# Fitting a nanobody to a methionine-rich patch on an SCP2 domain

Methionine is an awkward thing to grip. Its side chain is greasy and flexible, and offers little in the way of hydrogen bonds. The site on this target, an SCP2 domain-containing protein from Burkholderia, displayed methionines and valines on helices, bordered by loops bearing lysines and aspartates. A binder had to cover the oily part while accommodating the charges around it.

The starting binder was a 121-residue nanobody. All structures and outcomes here were predictions, with no experimental affinity data behind them.

Target sequence: MNAVDALQQLPTLYRGGDHVNKTIQFDISQPTYLRIRDGQCSAVEGQADDADLTLRLSDDDLVDLLSGKLDSTMAVMSGKLKLSGDVMLAQQIETLFDTKSLL

Starting nanobody: QVQLVESGGGLVQAGGSLRLSCAASGRTDGIIAMGWFRQAPGKEREFVAVVSVGSGRTDYAHSVKGRFTISRDNAKNTVYLQMNSLKPEDTAVYYCAVDNYSPDNELERYWGQGTQVTVSS

Backbone model:
């Protein structure tokens, strides 16, 4: 599974609830963002104008992060992952999505 | 604010070992990762090793895997770097680093002053 395919699958794994209205940009080789509005999540290729959080990382590191092979706190320190924006939202990603089902 | 104090650097022959220590003090409740970087003369500072405070998982730069071990004393907010099988290429100033979650929900990195490690052939 490549990085874009993984991001396109995440909306089907969205847990819902909690009145989250956020946009999460992933700056990978093909930039892609997740848009969460009114309990719905969609994935859109491209750059969002209104991203609340941006994650910059390689395609391979994104796949490793989503599969649990790469720890996010270690990825930030090692430089594999660069964050900008709402850091609290970054900590919520595992809560918002059933990433264990992503294989 | 977080203050970092490194110790344990020095001169050692190739094949030898050193253990670096770094104690964190101040506002340490928000520390989520602790690690080591190094900077050789004329080079950019590079990542060496990290430990996650929450999970205890570790990761290493490829050049040091199998030779260096990072560990943490949870009770004292102290991180260690055990360096075995040292090579002249390991000669650098070694810096302790922490990633700390600020009261404003910003992730901040703090650095120590550095400790010199010199590996002679």
């Amino acid at each position: 599974m490549n990085a874009v395919d993984a991001l396109q699958q995440l909306p089907t794994l969205y847990r819902g609830g909690d009145h989250v209205n956020k946009t999460i940009q992933f700056d990978i080789s093909q930039p892609t963002y997740l848009r969460i509005r009114d309990g719905q999540c969609s994935a859109v290729e491209g750059q969002a104008d209104d991203a609340d959080l941006t994650l910059r990382l390689s395609d391979d590191d994104l796949v490793d992060l989503l599969s649990g092979k790469l720890d996010s706190t270690m990825a930030v320190m090692s430089g594999k992952l660069k964050l900008s924006g709402d850091v609290m939202l970054a900590q919520q990603i595992e809560t918002l999505f059933d990433t264990k089902s992503l294989l | 604010q977080v203050q970092l104090v490194e110790s344990g650097g020095g001169l050692v022959q190739a094949g030898g070992s050193l253990r670096l220590s770094c104690a964190a003090s101040g506002r340490t409740d928000g520390i989520i990762a602790m690690g080591w970087f190094r900077q050789a003369p004329g080079k950019e500072r590079e990542f060496v090793a990290v430990v996650s405070v929450g999970s205890g998982r570790t990761d290493y730069a490829h050049s040091v895997k199998g030779r260096f071990t990072i560990s943490r004393d949870n009770a004292k907010n102290t991180v260690y770097l055990q360096m075995n099988s040292l090579k002249p290429e390991d000669t650098a100033v070694y810096y302790c680093a922490v990633d700390n979650y600020s009261p404003d929900n910003e992730l901040e990195r703090y650095w120590g002053q550095g400790t010199q490690v010199t590996v002679s052939s």

Numbering runs sequentially along each chain, not by an antibody scheme. A script chose the mutations, all in the nanobody, and each mutant was compared with the parent sequence, meaning the best design up to that point.

## Mutant 1: S52P, D59L, Y101N

In CDR2, S52 hydrogen-bonded to target T73 and touched M74, while D59 formed a salt bridge with target K80. In CDR3, Y101 lay against target V87, M88 and Q91.

The trio was predicted to destabilize the complex severely, leaving no reliable binding pose. A hydroxyl, a charge and an aromatic ring had vanished together, so no single loss could be blamed.

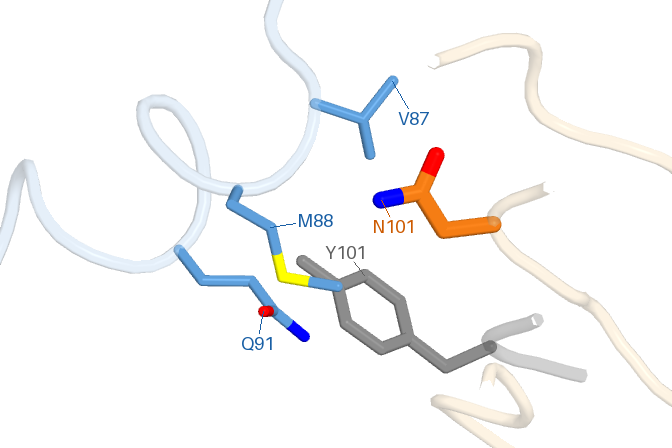
Y101N beside target V87, M88 and Q91, with the old side chain gray, the new one orange and target residues blue. In every panel, a dashed line is a polar contact in that particular model; the text counts only contacts that most of the models share.

## Mutant 2: R57F, D99S, R109K

R57 in CDR2 hydrogen-bonded to the backbone of target K69 and rested on M74. In CDR3, D99 and R109 both touched target M77, and R109 also bonded to the V76 backbone.

Strong destabilization was predicted, and the nanobody could not be placed with confidence. Losing both arginines' backbone bonds may have contributed, although D99S could also have mattered.

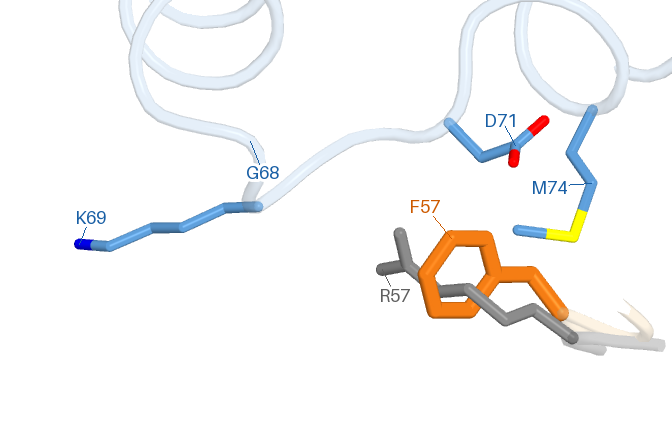
R57F, overlaid on the parent's pose, near target G68, K69, D71 and M74.

## Mutant 3: I32R, R57N, D59V

I32 in CDR1 leaned on target T73. R57 held the target's K69 backbone and touched M74, and D59 paired with target K80.

Predicted stability stayed about level. R32 still met T73, while N57 and V59 packed on M74 without the old polar links. The nanobody's F47 gained target M77, and Y101 traded target V87 for T73. New packing perhaps compensated for the lost bonds.

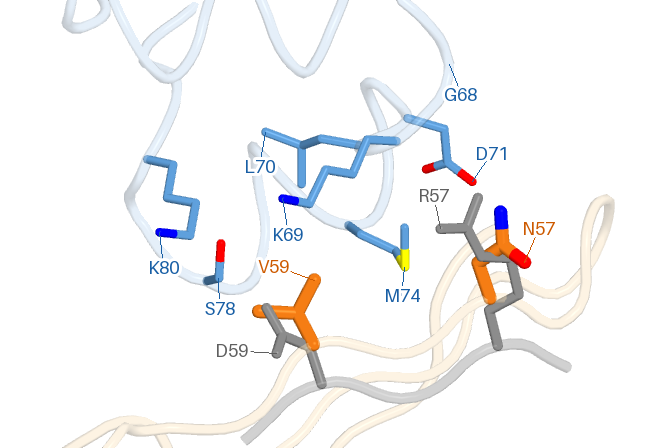
R57N and D59V with target G68, K69, L70, D71, M74, S78 and K80.

## Mutant 4: N105G

N105 in CDR3 rested against target M88. Removing its side chain was predicted neither to stabilize nor to destabilize the complex appreciably. G105 only grazed target V87 and M88, suggesting that the asparagine's packing had been worth little.

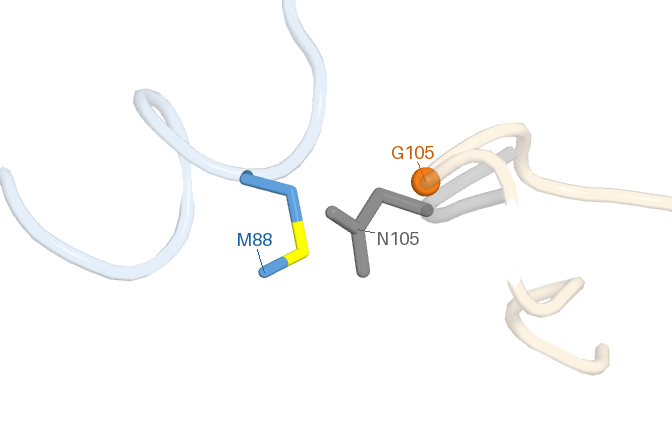
N105G next to target M88.

## Mutant 5: D59H

This mutation changed only the salt-bridge partner of target K80. It was predicted to destabilize the complex greatly, and no dependable pose emerged. Valine had been tolerated here in mutant 3, albeit with other changes, so lost charge may not have been the whole explanation. Histidine's larger ring might also have fitted poorly.

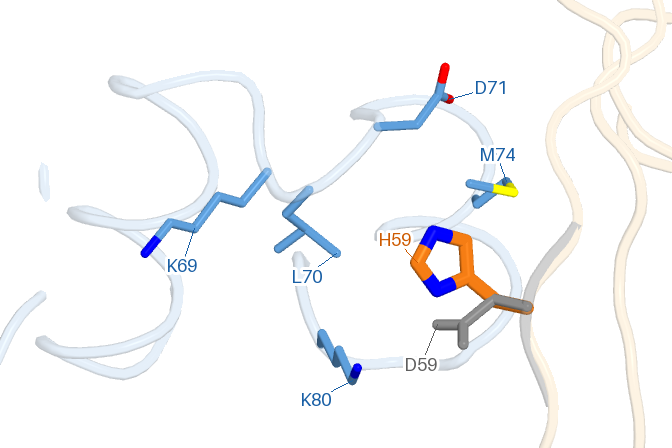
D59H, overlaid on the parent's pose, among target K69, L70, D71, M74 and K80.

## Mutant 6: M34L, Y101T, R109F

M34 in CDR1 brushed target M77. Y101 covered target V87, M88 and Q91, and R109 bonded to the target's V76 backbone while lying on M77.

The predicted destabilization was large, with no credible pose. Threonine covers less surface than tyrosine, and phenylalanine cannot donate arginine's hydrogen bonds, but the individual effects could not be separated.

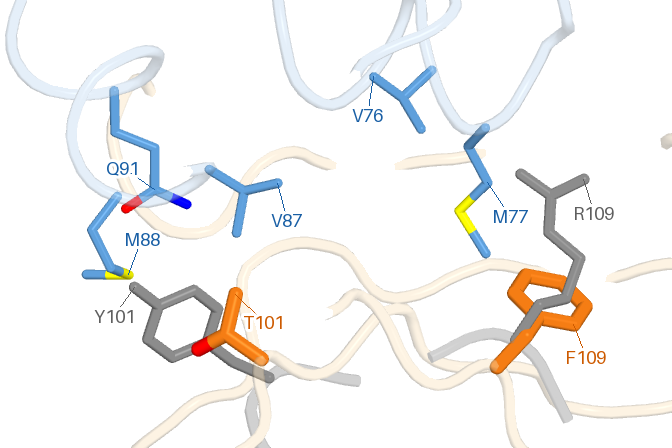
Y101T and R109F with target V76, M77, V87, M88 and Q91.

## Mutant 7: A33V

A33 in CDR1 made only glancing contact with target T73 and M77. Valine left the predicted stability essentially unchanged. It packed against target T73, M74 and M77, but S52 lost its hydrogen bond to T73, and Y101 slipped off target V87. The gains and losses may have cancelled.

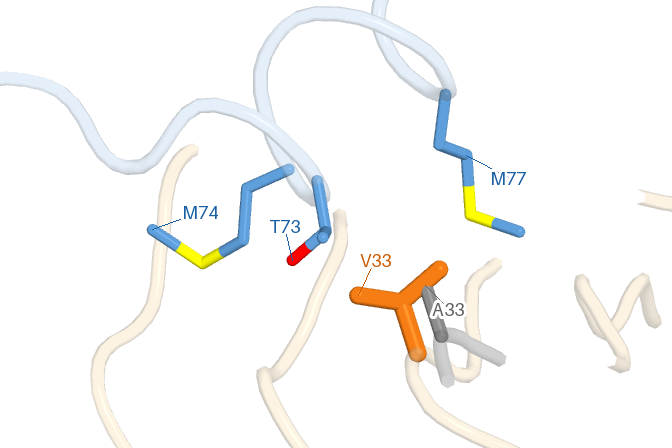
A33V facing target T73, M74 and M77.

## Mutant 8: I32Q

I32 presented a purely hydrocarbon side chain to target T73. Glutamine was predicted to stabilize the complex, and this mutant became the parent sequence.

Q32 kept the T73 contact and added a hydrogen bond to target Q91. A side chain with a packing stem and a polar tip plausibly suited these polar neighbors.

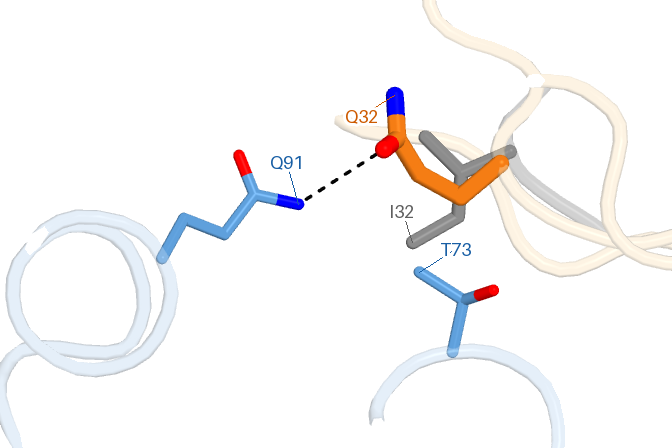
I32Q with target T73 and Q91.

## Mutant 9: N105G

N105, still against target M88, was changed to glycine in the parent sequence now carrying Q32. The prediction showed no real change in stability. G105 again skimmed target V87 and M88, supporting the idea that this side chain contributed little.

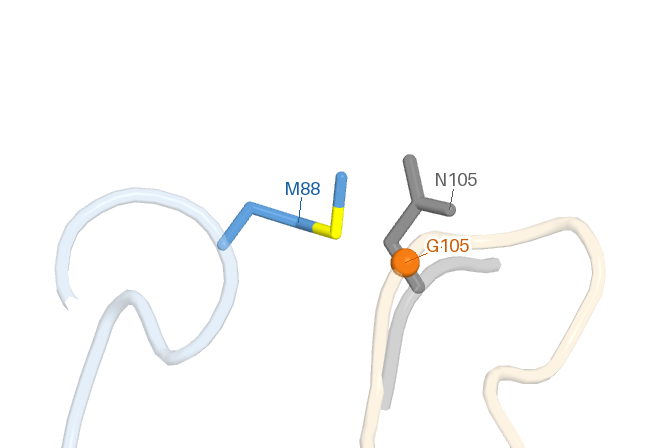
N105G alongside target M88.

## Mutant 10: D59N

D59, the partner of target K80, became an amide of nearly the same shape. The swap was predicted to destabilize the complex.

N59 scarcely reached target M74 and K80. Elsewhere, A33 gained target M77 and S52 lost M74. Asparagine apparently gave up the salt bridge without supplying the packing that valine had offered in mutant 3.

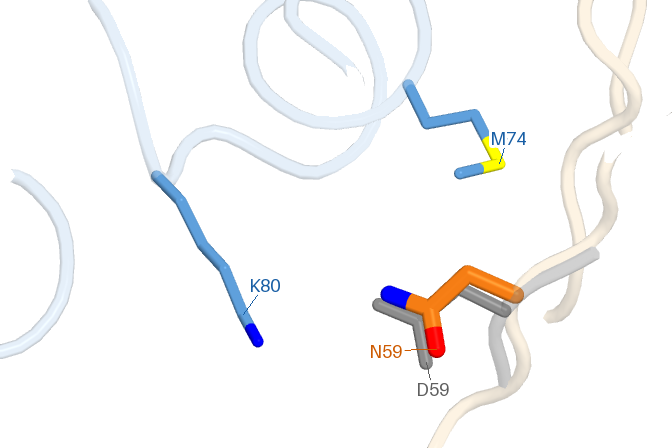
D59N near target M74 and K80.

## Mutant 11: V50F, A97V, N105V

V50 in CDR2 sat against target M74 and M77. In CDR3, A97 lightly touched target M77, and N105 met M88.

Together, the mutations were predicted to destabilize the complex badly, and its pose became uncertain. Crowding around M77 by two enlarged side chains was a possible cause, though N105V could not be excluded.

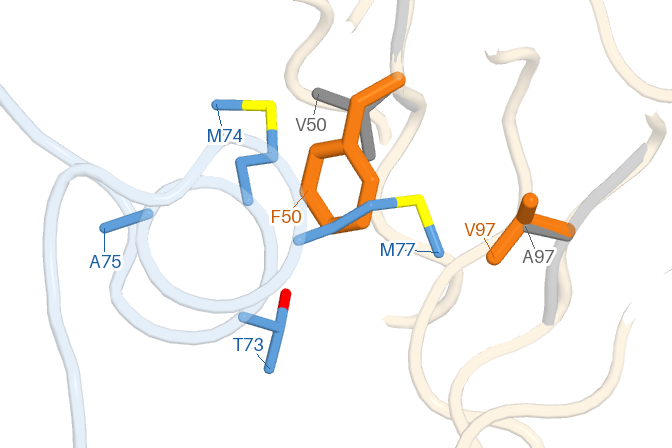
V50F and A97V, overlaid on the parent's pose, with target T73, M74, A75 and M77.

## Mutant 12: L107I

L107 in CDR3 was just within reach of target V76 and V87. Its isomer was predicted to stabilize the complex and joined Q32 in the parent sequence.

I107 packed properly against both valines, probably because its branching matched their surface better. N105 gained contact with target D86 and a hydrogen bond to the V87 backbone, and Y101 reached target T73. These gains evidently outweighed R57's lost bond to the target's K69 backbone and Y101's lost contacts with target Q91.

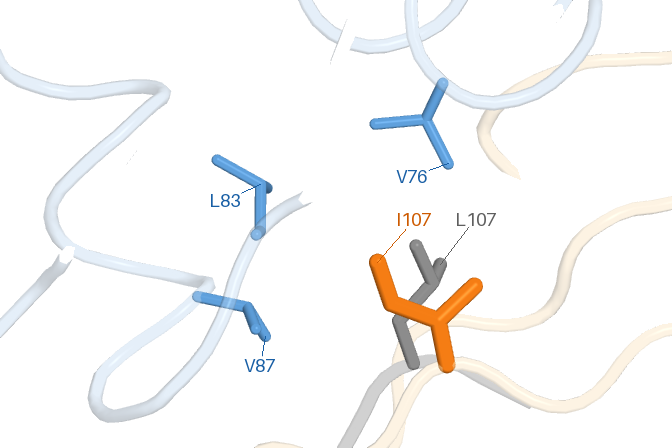
L107I against target V76, L83 and V87.

## Mutant 13: V50I

V50, nestled against target M74 and M77, grew by one carbon. Destabilization of the complex was predicted. I50 touched the same methionines, so the contacts did not explain the result. The space may simply have been too tight for anything larger than valine.

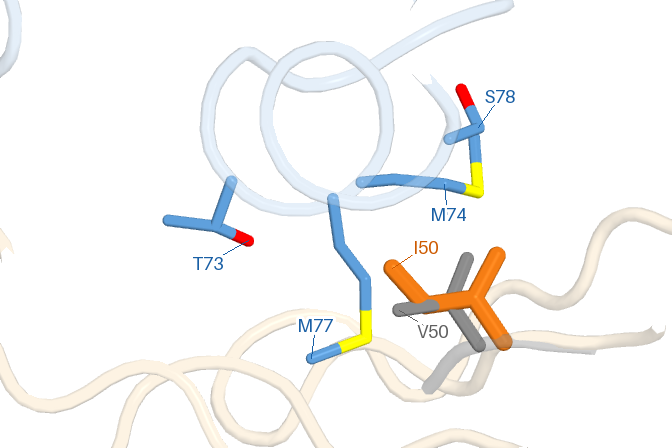
V50I with target T73, M74, M77 and S78.

## Mutant 14: G54S

G54 in CDR2 had no consistent contact with the target. With serine there, the complex was predicted to be about as stable as before. S54 merely brushed target D71, and N105 lost a hydrogen bond to the target's M88 backbone. Position 54 seemed too peripheral for serine to add much.

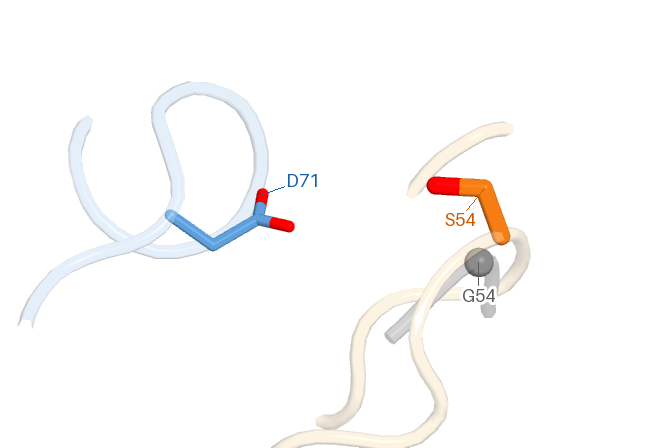
G54S near target D71.

## Mutant 15: D59I, N105R, R109K

In this parent sequence, D59 paired with target K80 and touched M74. N105 lay on target D86 and bonded to the V87 and M88 backbones, while R109 rested on target M77.

The combination was predicted to destabilize the complex sharply. R105 formed a salt bridge with target D86 but approached the like-charged K22. I59 kept only M74, and K109 hardly reached M77. D99 gained a bond to the target's M77 backbone, but S52 and S55 lost theirs to target D71, as did R57 to the G68 backbone. The new salt bridge apparently could not offset the repulsion and scattered losses.

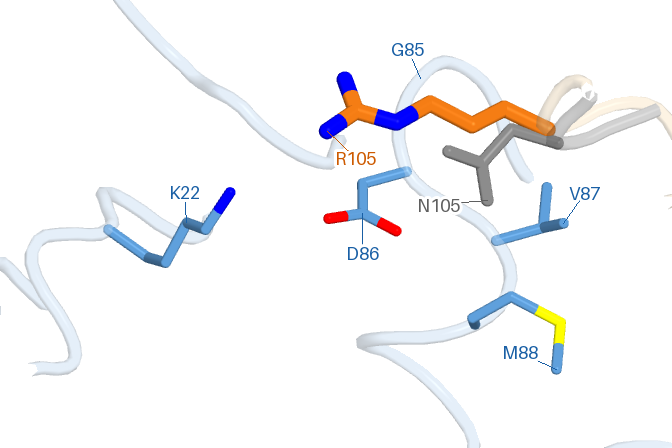
N105R among target K22, G85, D86, V87 and M88.

## Mutant 16: Q32E

Q32 now packed on target T73 and bonded to it through the nanobody backbone, but no longer held Q91. Glutamate made little difference to predicted stability. E32 kept both T73 interactions and restored the bond to target Q91, suggesting that this bond was a modest contributor, or that the added charge offset it.

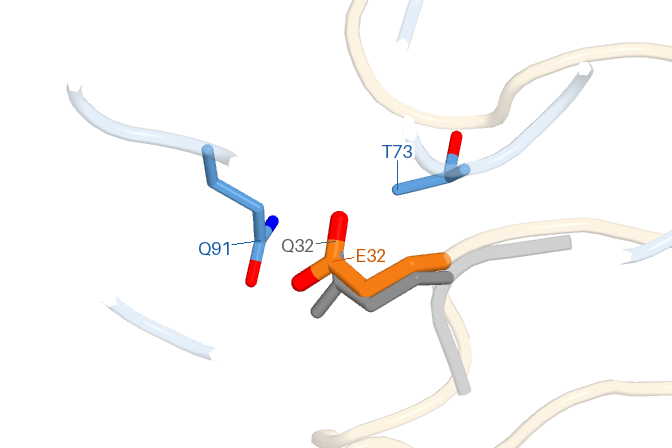
Q32E beside target T73 and Q91.

## Mutant 17: S52N

S52 hydrogen-bonded to target D71 and T73 and packed on D71 and M74. The predicted effect of asparagine was roughly neutral.

N52 kept those contacts except the T73 bond. Q32 and Y101 regained target Q91, and R57 the target's K69 backbone, while Q32 and A33 lost packing on T73 and S55 lost its D71 bond. This looked like an even trade.

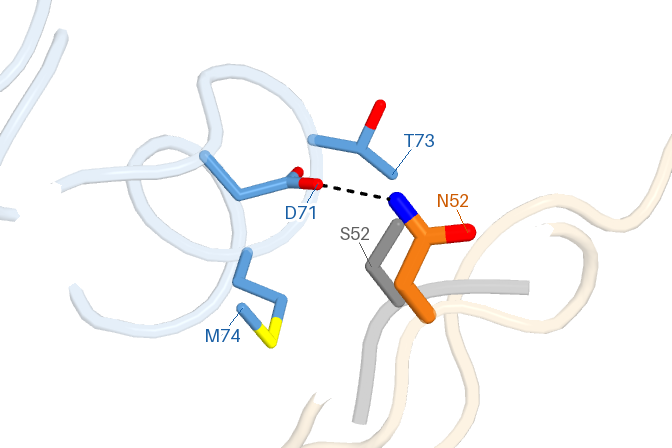
S52N with target D71, T73 and M74.

## Mutant 18: S52K, N100R, Y101W

S52 bonded to target D71 and T73 and touched M74. N100 in CDR3 had no lasting target contact, and Y101 lay across target T73, V87 and M88.

The set was predicted to stabilize the complex and became the parent sequence. K52 formed a salt bridge with D71 while retaining the T73 bond and M74 packing. W101 extended its coverage to target V76, L83 and Q91, and R100 stayed clear of the target. R57 recovered the target's K69 backbone, and N105 added a bond to target D86 and packing on M88, although A33 lost T73 and S55 lost D71.

Complementary charge and a broader ring were both plausible reasons, but neither was tested alone.

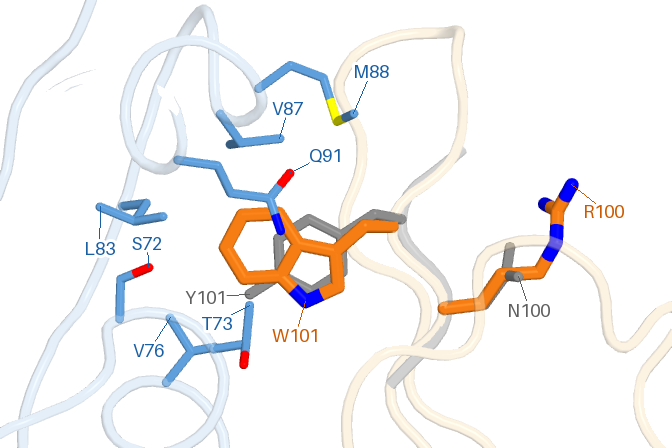
Y101W and N100R with target S72, T73, V76, L83, V87, M88 and Q91.

## The final design

Mutant 18 was the best overall, carrying I32Q, S52K, N100R, Y101W and L107I. Its interface was modelled with confidence, and its complex was predicted to be far more stable than the starting one.

Final nanobody: QVQLVESGGGLVQAGGSLRLSCAASGRTDGIQAMGWFRQAPGKEREFVAVVKVGSGRTDYAHSVKGRFTISRDNAKNTVYLQMNSLKPEDTAVYYCAVDRWSPDNEIERYWGQGTQVTVSS

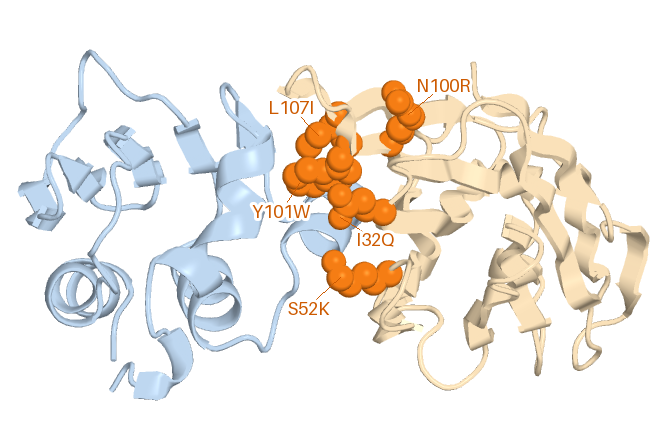
The whole final complex, with the target pale blue, the nanobody pale orange and side chains that differ from the start as orange spheres.

## What this target wanted

The predictions favored a close fit around target M74 and M77, supplied by the nanobody's A33, framework F37 and F47, and V50, for which even isoleucine was a poorer choice. On the patch around target V76, L83, V87 and M88, they favored isoleucine at 107 and a large aromatic at 101. Tryptophan arrived only in combination, and both mutants with a smaller residue there fared badly, also in combination.

At the rim, the favored design matched charges, with nanobody K52 facing target D71 and D59 facing target K80. Position 32 preferred glutamine or glutamate to isoleucine. R57 and R109 bonded to the target backbone; R57 was replaceable in one combination, whereas every combination replacing R109 did poorly.

The predictions argued against extra bulk at 50, against asparagine or histidine at 59 and, more tentatively, against a positive charge at 105 near target K22. They gave no reward for added contacts that came at the expense of existing ones.